Antibody side chains at a mixed polar and nonpolar site on a YhcH/YjgK/YiaL protein

This site posed a problem of mixed chemistry. Its strands and loops set charged and polar groups beside methionines, branched hydrocarbons and aromatic rings, so a binder had to cover nonpolar surface while giving partners to the polar groups it shielded from water. The target was a YhcH/YjgK/YiaL family protein from Pseudodesulfovibrio sp., and the binder was an antibody Fv. All structures and outcomes here were computed, and no affinity was measured.

Target sequence: MILDILENANRYAHLHPRLATAFAVLGRADLDHLPNGRLELDGDELFAVIMRIQGKSPDEAKLEVHDRYIDLHYVIAGTEEIGWKARTRLNGPPVETADDAAFHDDEPDVTTRLTPGTFAIHFPEDAHRTMVSPSDIHKVVVKIAL

Starting antibody: VH: EVQLQESGAELMKPGASVKISCKATGYRFTWYYIEWIKQRPGHSLEWIGEIDPFYGIPYYNEKVKGKVTFTADASSNTAYMQLSSLTSEDSAVYYCARFSLQNEYWGQGTTLTVSS VL: DIELTQSPATLSVTPGDSVSLSCRASQSVGSFLHWYQQKSHESPRLLIKYASTLVSGIPSRFSGSGSGTDFTLSINSVETEDFGVYFCQQLYGAHKTFGGGTKLDIK

Predicted starting complex, target first:
Amino acid sequence: MILDILENANRYAHLHPRLATAFAVLGRADLDHLPNGRLELDGDELFAVIMRIQGKSPDEAKLEVHDRYIDLHYVIAGTEEIGWKARTRLNGPPVETADDAAFHDDEPDVTTRLTPGTFAIHFPEDAHRTMVSPSDIHKVVVKIAL
Amino acid sequence: EVQLQESGAELMKPGASVKISCKATGYRFTWYYIEWIKQRPGHSLEWIGEIDPFYGIPYYNEKVKGKVTFTADASSNTAYMQLSSLTSEDSAVYYCARFSLQNEYWGQGTTLTVSS
Amino acid sequence: DIELTQSPATLSVTPGDSVSLSCRASQSVGSFLHWYQQKSHESPRLLIKYASTLVSGIPSRFSGSGSGTDFTLSINSVETEDFGVYFCQQLYGAHKTFGGGTKLDIK
């Protein structure tokens, strides 16, 4: 897992050919005005999902893993708690699967708070629990195919 | 081809509840939001809100707060809108739609009639 | 909420006329504005996306212009199949609201 502020994004742009384009989306002047839903940047290889959601309690959220995508999470407004656990430390099979996601009931080993201008990168090895907040969250998730 | 197939027309009494379905075919259901739109006879289109069918997270127009509930069932590729405490103001055609930057698709509409 | 005001409410024309339909937003929506056509007993059909981009399969007699608060749908040489109601829709931010519509009638 990588956690940093958008001003430091260039440190990580070399980790994948499409990551620089992904960070450029987060730098758009109109980012906070984009509608909810899917924004395709390069078909299924690179896309963003804009979300305006009511935050969940920790009990309503589960750790998830992805096989085919790197997740770039970014907070536009509000505060999001992200839980983390190494995938190899997950107990047993997932309790639910949907598309490229597998969900686990495990508790995170670490929790961290993302504030506006903060991003987190999750690789397939990073189990992550998201959308936890006492308040509303405005966020972007950029999906980068492996 | 992408298709959104809505449930059939409903005739309901005031105070009842109704659940309208929208079955999606021809695309990855969990990858796109489902929009819900109301149109009363002789009136404009009214955006009711949307649901992220992957996480099951709805977003509502404030004007319908407490009136509608959106759900999604990824196993059946079906989105649902439930309307509660029906009044004559709820008599309308209800569309489901899939909007994206590239394309948009509409269901055929579900006519709801609420009569006393 | 962003309100969209369409004018005129009704426009009566003869086939072959050229027309312009107005949509005004209560605050700037940038270019996040779509135009739809709806015929009786049919679902809406997208004509113009993002103020000015013609949707594939829509006749070139349709065009859109404007940005910010003032938008125009133009139909060059109206055909009989063009009669119906036209809606604008804004997609700026959280809501995806529609205007009141303009009815295009035969004179």

The prefixes H: and L: mark the antibody's heavy and light chains, each numbered sequentially, and residues without a prefix belong to the target. Each variant was compared with the parent, the best design up to that point.

1. The first change put valine in place of L:Gly93, in CDR-L3, where the glycine backbone was hydrogen-bonded to the backbone of the target's His33. Predicted binding was far weaker, and the starting design remained the parent. The variant could not be placed reliably on the target. Two backbones lying this close may have left no room for a branched side chain.

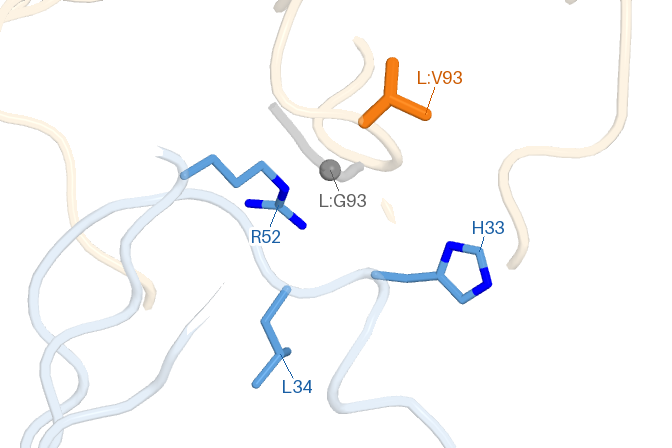
Valine in place of L:Gly93, near His33, Leu34 and Arg52, with the old side chain gray, the new one orange and target residues blue, as in all the close-ups. The close-ups each come from a single predicted structure, whose polar contacts are dashed; the text goes by what most predictions agree on, which may be fewer bonds.

2. Leucine in place of L:Gly93 probed the same backbone contact with His33. The result was a large predicted loss, with no dependable binding geometry. Leucine branches one carbon farther out than valine, so the trouble probably went beyond branching next to the backbone.

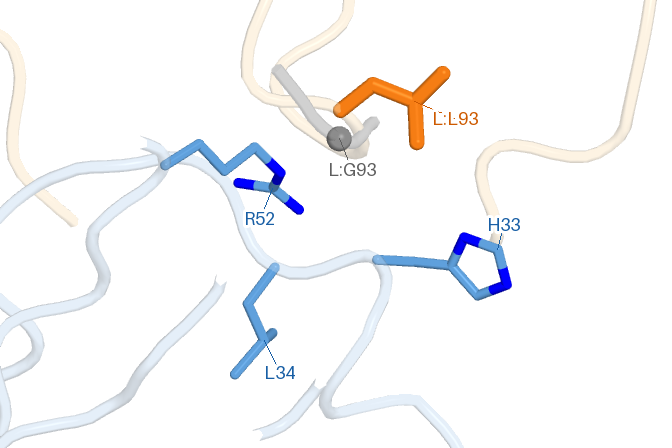
Leucine in place of L:Gly93, overlaid on the parent's pose, with His33, Leu34 and Arg52.

3. In CDR-H1, leucine in place of H:Tyr32 removed a residue that lay against Arg38 and hydrogen-bonded to Glu40. This variant was expected to be a much weaker binder, and its position on the target was uncertain. Tyrosine offers a flat ring to an arginine and a hydroxyl to a carboxylate, and leucine probably failed to replace either.

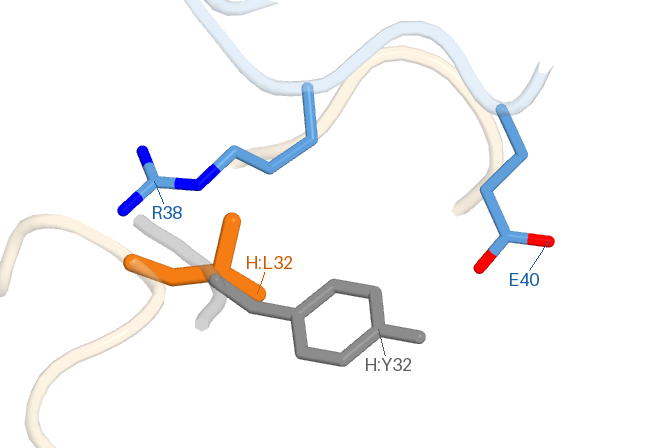
Leucine in place of H:Tyr32, beside Arg38 and Glu40.

4. Leucine in place of L:His95 altered a CDR-L3 residue with no persistent contact to the target. The variant was predicted to bind better and became the parent. The leucine made no lasting contact either, and H:Trp31 lost its contact with Phe47, so the contacts did not explain the gain. An indirect effect on the shape of the loop was one possibility.

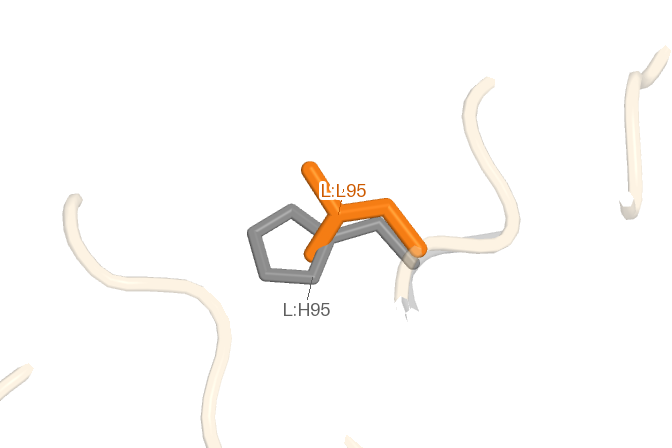
Leucine in place of L:His95, with no target residue near enough to draw.

5. Histidine in place of H:Tyr55 changed a CDR-H2 residue that rested on Met51 and Met131 and hydrogen-bonded to Glu64. The change was expected to hurt badly. No trustworthy arrangement of the complex emerged. Histidine can donate a hydrogen bond, but its shorter, more polar side chain may have been unable to reach the glutamate while covering the methionines.

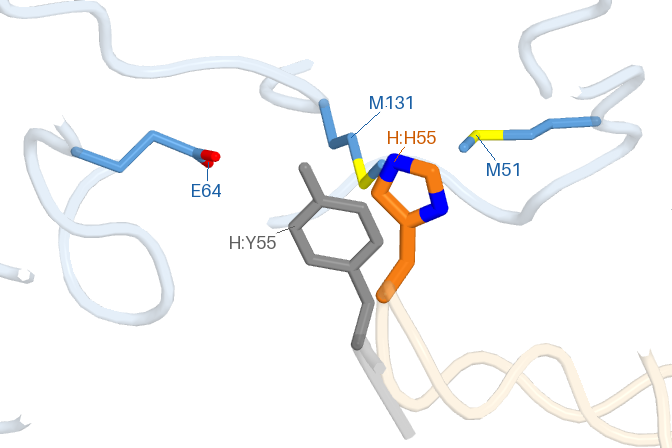
Histidine in place of H:Tyr55, overlaid on the parent's pose, with Met51, Glu64 and Met131.

6. Phenylalanine in place of H:Tyr55 kept the ring that met the methionines and removed the hydroxyl available to Glu64. Predicted binding was again much weaker, and the placement was unreliable. Since only the hydroxyl differed, its bond to Glu64 was probably important. A carboxylate is costly to shield from water without a donor nearby.

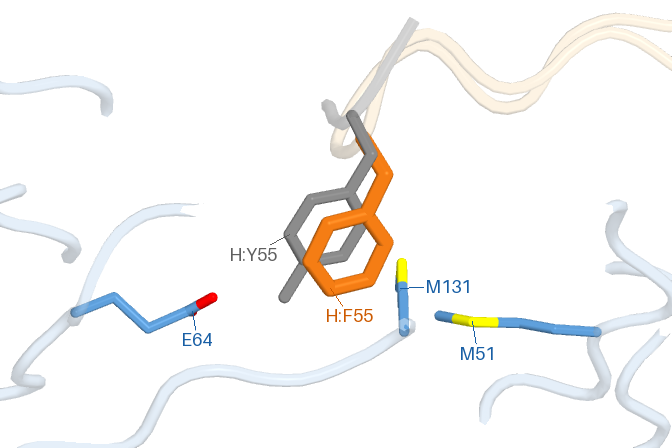
Phenylalanine in place of H:Tyr55, overlaid on the parent's pose, with Met51, Glu64 and Met131.

7. Serine in place of H:Tyr55 offered a hydroxyl without the ring that had lain on Met51 and Met131. It brought a large predicted loss and no well-defined complex. Together, the replacements here suggested that tyrosine worked as a unit, its ring covering the methionines and holding the hydroxyl far enough out to meet Glu64.

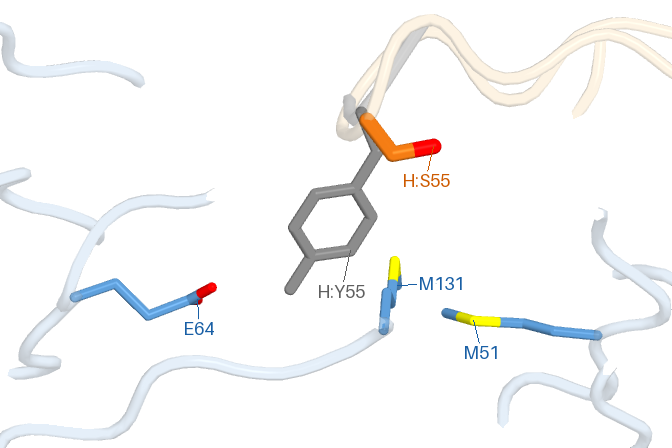
Serine in place of H:Tyr55, overlaid on the parent's pose, with Met51, Glu64 and Met131.

8. Arginine in place of L:Gly93 put a long, charged side chain at the backbone contact with His33. The variant was predicted to bind far worse, and where it sat on the target was unresolved. Arginine's flexibility and polarity apparently did nothing to relieve the problem seen with valine and leucine.

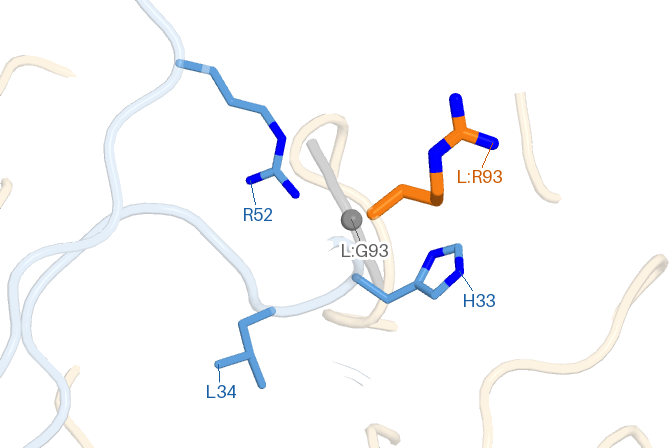
Arginine in place of L:Gly93, overlaid on the parent's pose, with His33, Leu34 and Arg52.

9. Tyrosine in place of H:Arg28 removed a CDR-H1 positive charge that sat close to the likewise positive Arg68. Predicted binding was weaker. The tyrosine found no stable partner, and H:Phe54 lost a contact that it made with Ala98 in the parent. The contacts gave no clear cause, but removing an apparent repulsion was not enough. The arginine may have had a useful longer-range attraction to acidic residues such as Asp99.

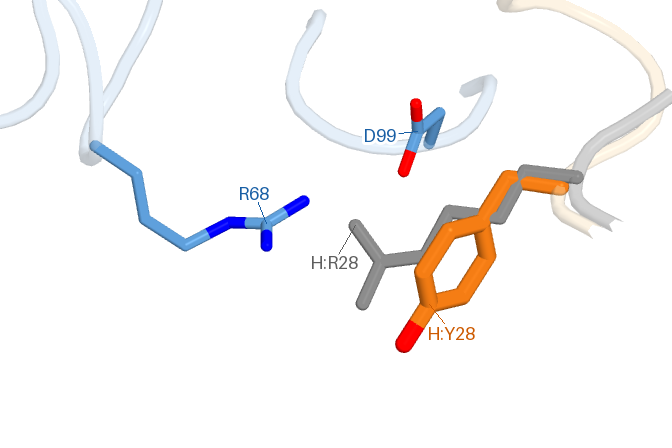
Tyrosine in place of H:Arg28, near Arg68 and Asp99.

10. In CDR-L3, leucine in place of L:Tyr92 replaced a residue that both leaned on His33 and hydrogen-bonded to it. A large predicted loss followed. Leucine still touched His33, but the hydrogen bond was gone. Elsewhere, H:Trp31 gained contacts with Phe47 and Tyr69, and H:Gln102 with Glu40, while H:Phe54 parted from Ala98 and H:Tyr59 from Arg52. Nonpolar contact with the histidine seemed insufficient, and the distant changes suggested that the interface had shifted.

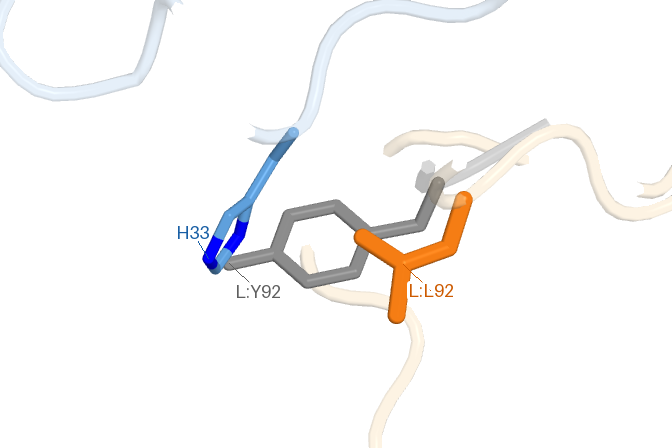
Leucine in place of L:Tyr92, beside His33.

11. Alanine in place of L:Gly93 added just a methyl group next to the backbone bond with His33. Even this was expected to hurt severely, and it left the binding geometry in doubt. Either the space was too tight for any side chain, or the loop needed backbone angles that only glycine adopts easily.

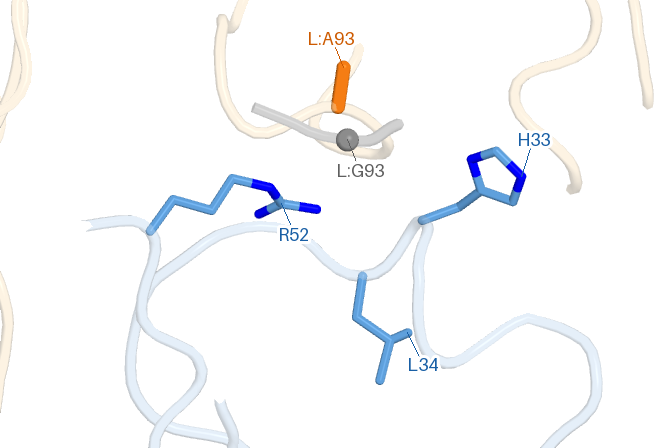
Alanine in place of L:Gly93, overlaid on the parent's pose, with His33, Leu34 and Arg52.

12. Lysine in place of L:Ala94 lengthened a CDR-L3 side chain that touched Arg52 in the parent. This variant was expected to be a far weaker binder. The lysine still lay against Arg52, while the contact between H:Phe54 and Ala98 disappeared. A positive charge beside the arginine was a plausible cause, although added bulk could also have mattered.

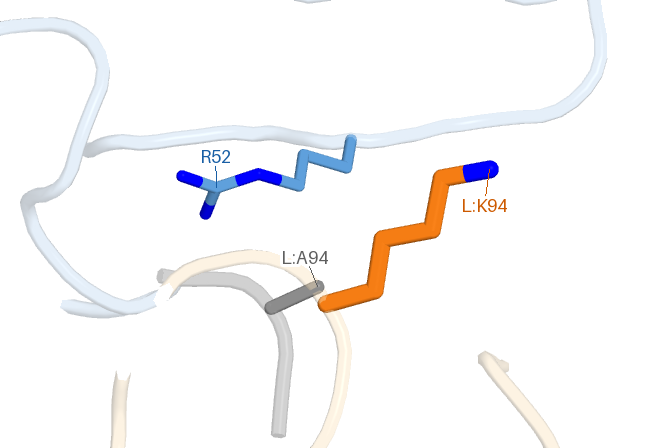
Lysine in place of L:Ala94, beside Arg52.

13. Arginine in place of L:Tyr92 exchanged the aromatic hydrogen-bonding partner of His33 for a charged one. The variant was predicted to bind worse, though by less than with leucine there. Arginine kept both the close contact and a hydrogen bond with His33, while H:Trp31 gained Tyr69 and H:Phe54 lost Ala98. The retained bond may have softened the loss, with tyrosine's rigid, neutral ring still the better fit.

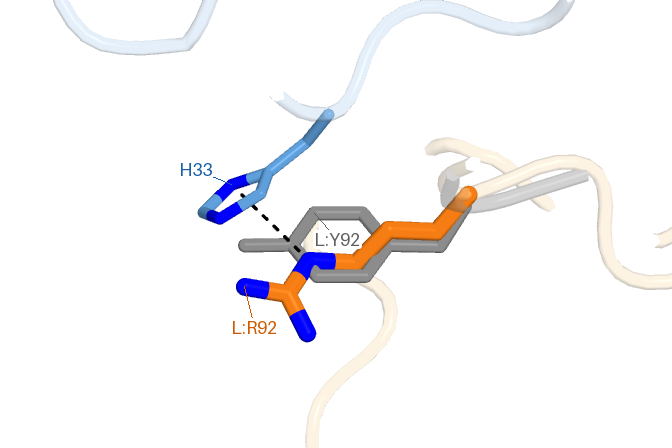
Arginine in place of L:Tyr92, beside His33.

14. Glutamate in place of L:Gly93 brought a negative charge to the backbone pairing with His33. Predicted binding was much weaker, with no credible placement. Small, large, positive and negative side chains had now all fared poorly here, which pointed to a need for glycine's geometry.

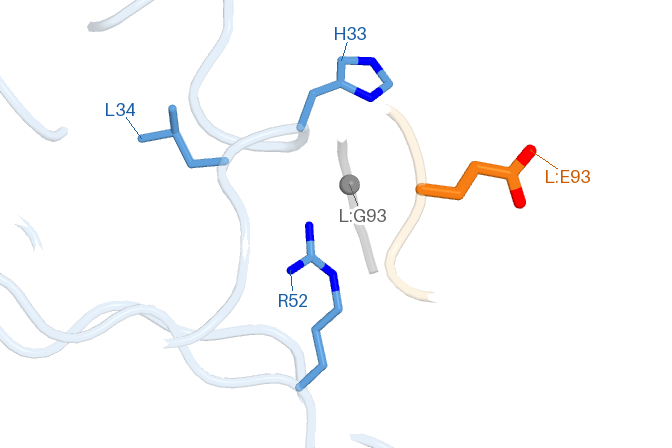
Glutamate in place of L:Gly93, near His33, Leu34 and Arg52.

15. Phenylalanine in place of H:Tyr33 removed the hydroxyl from a CDR-H1 residue that lay on Asn36 and Gly37 and hydrogen-bonded to the backbone of Ile50. This gave a large predicted gain, and the change was kept. The ring stayed on Asn36 and Gly37 and now also met Val49, with the bond to Ile50 gone. In CDR-H3, H:Ser100 gained contact with Arg38, and H:Leu101 with Leu34 and Pro35. Losing the hydroxyl may have let the ring and the neighboring loop settle closer, which suggested that a modelled hydrogen bond can cost more in fit than it returns.

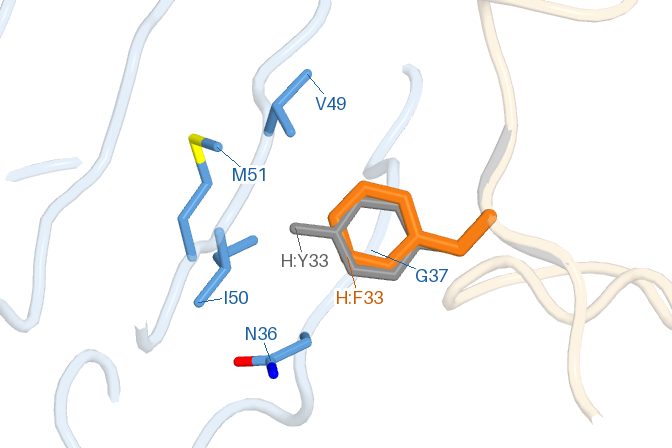
Phenylalanine in place of H:Tyr33, with Asn36, Gly37, Val49, Ile50 and Met51.

The best design overall was variant 15, which carried leucine in place of L:His95 and phenylalanine in place of H:Tyr33. Its interface was modelled with confidence, and its predicted binding was far stronger than that of the starting antibody.

Final antibody: VH: EVQLQESGAELMKPGASVKISCKATGYRFTWYFIEWIKQRPGHSLEWIGEIDPFYGIPYYNEKVKGKVTFTADASSNTAYMQLSSLTSEDSAVYYCARFSLQNEYWGQGTTLTVSS VL: DIELTQSPATLSVTPGDSVSLSCRASQSVGSFLHWYQQKSHESPRLLIKYASTLVSGIPSRFSGSGSGTDFTLSINSVETEDFGVYFCQQLYGALKTFGGGTKLDIK

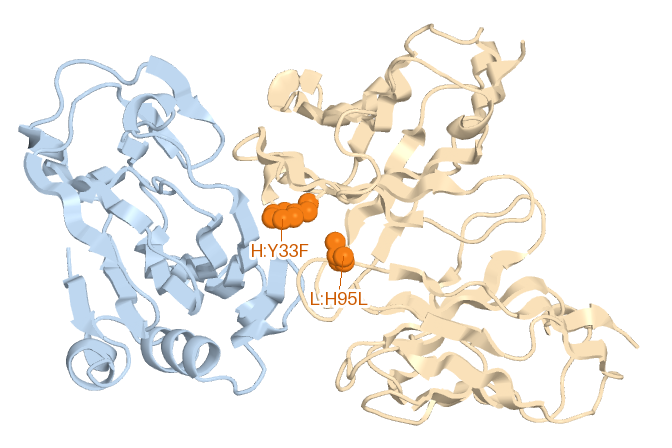
The whole final complex, with the target pale blue, the antibody pale orange and the side chains that differ from the start as orange spheres.

For this target, the predictions favored aromatic residues matched to their surroundings: tyrosine at H:32 for Arg38 and Glu40, tyrosine at H:55 for the methionines and Glu64, and phenylalanine at H:33 against Asn36, Gly37 and Val49. At His33 they favored tyrosine at L:92 and glycine at L:93. They also preferred alanine to lysine at L:94, leucine to histidine at L:95 and arginine to tyrosine at H:28.

Other positions carried the final modelled interface but were never varied. H:Leu101 covered the stretch from Leu34 to Leu39 at several points and paired its backbone with that of Arg38. H:Trp31, H:Phe54, H:Ile57, H:Tyr59, L:Phe32 and L:Leu91 supplied aromatic or nonpolar surface, while H:Thr30 hydrogen-bonded to Asp99, and H:Glu50 and L:Lys96 to Asn36.

The predictions argued against any side chain at L:93, a long positive residue beside Arg52, and giving up the tyrosines that hydrogen-bonded to His33, Glu40 and Glu64. They favored judging each hydroxyl by its setting, since the same removal was expected to hurt at H:55 and to help at H:33.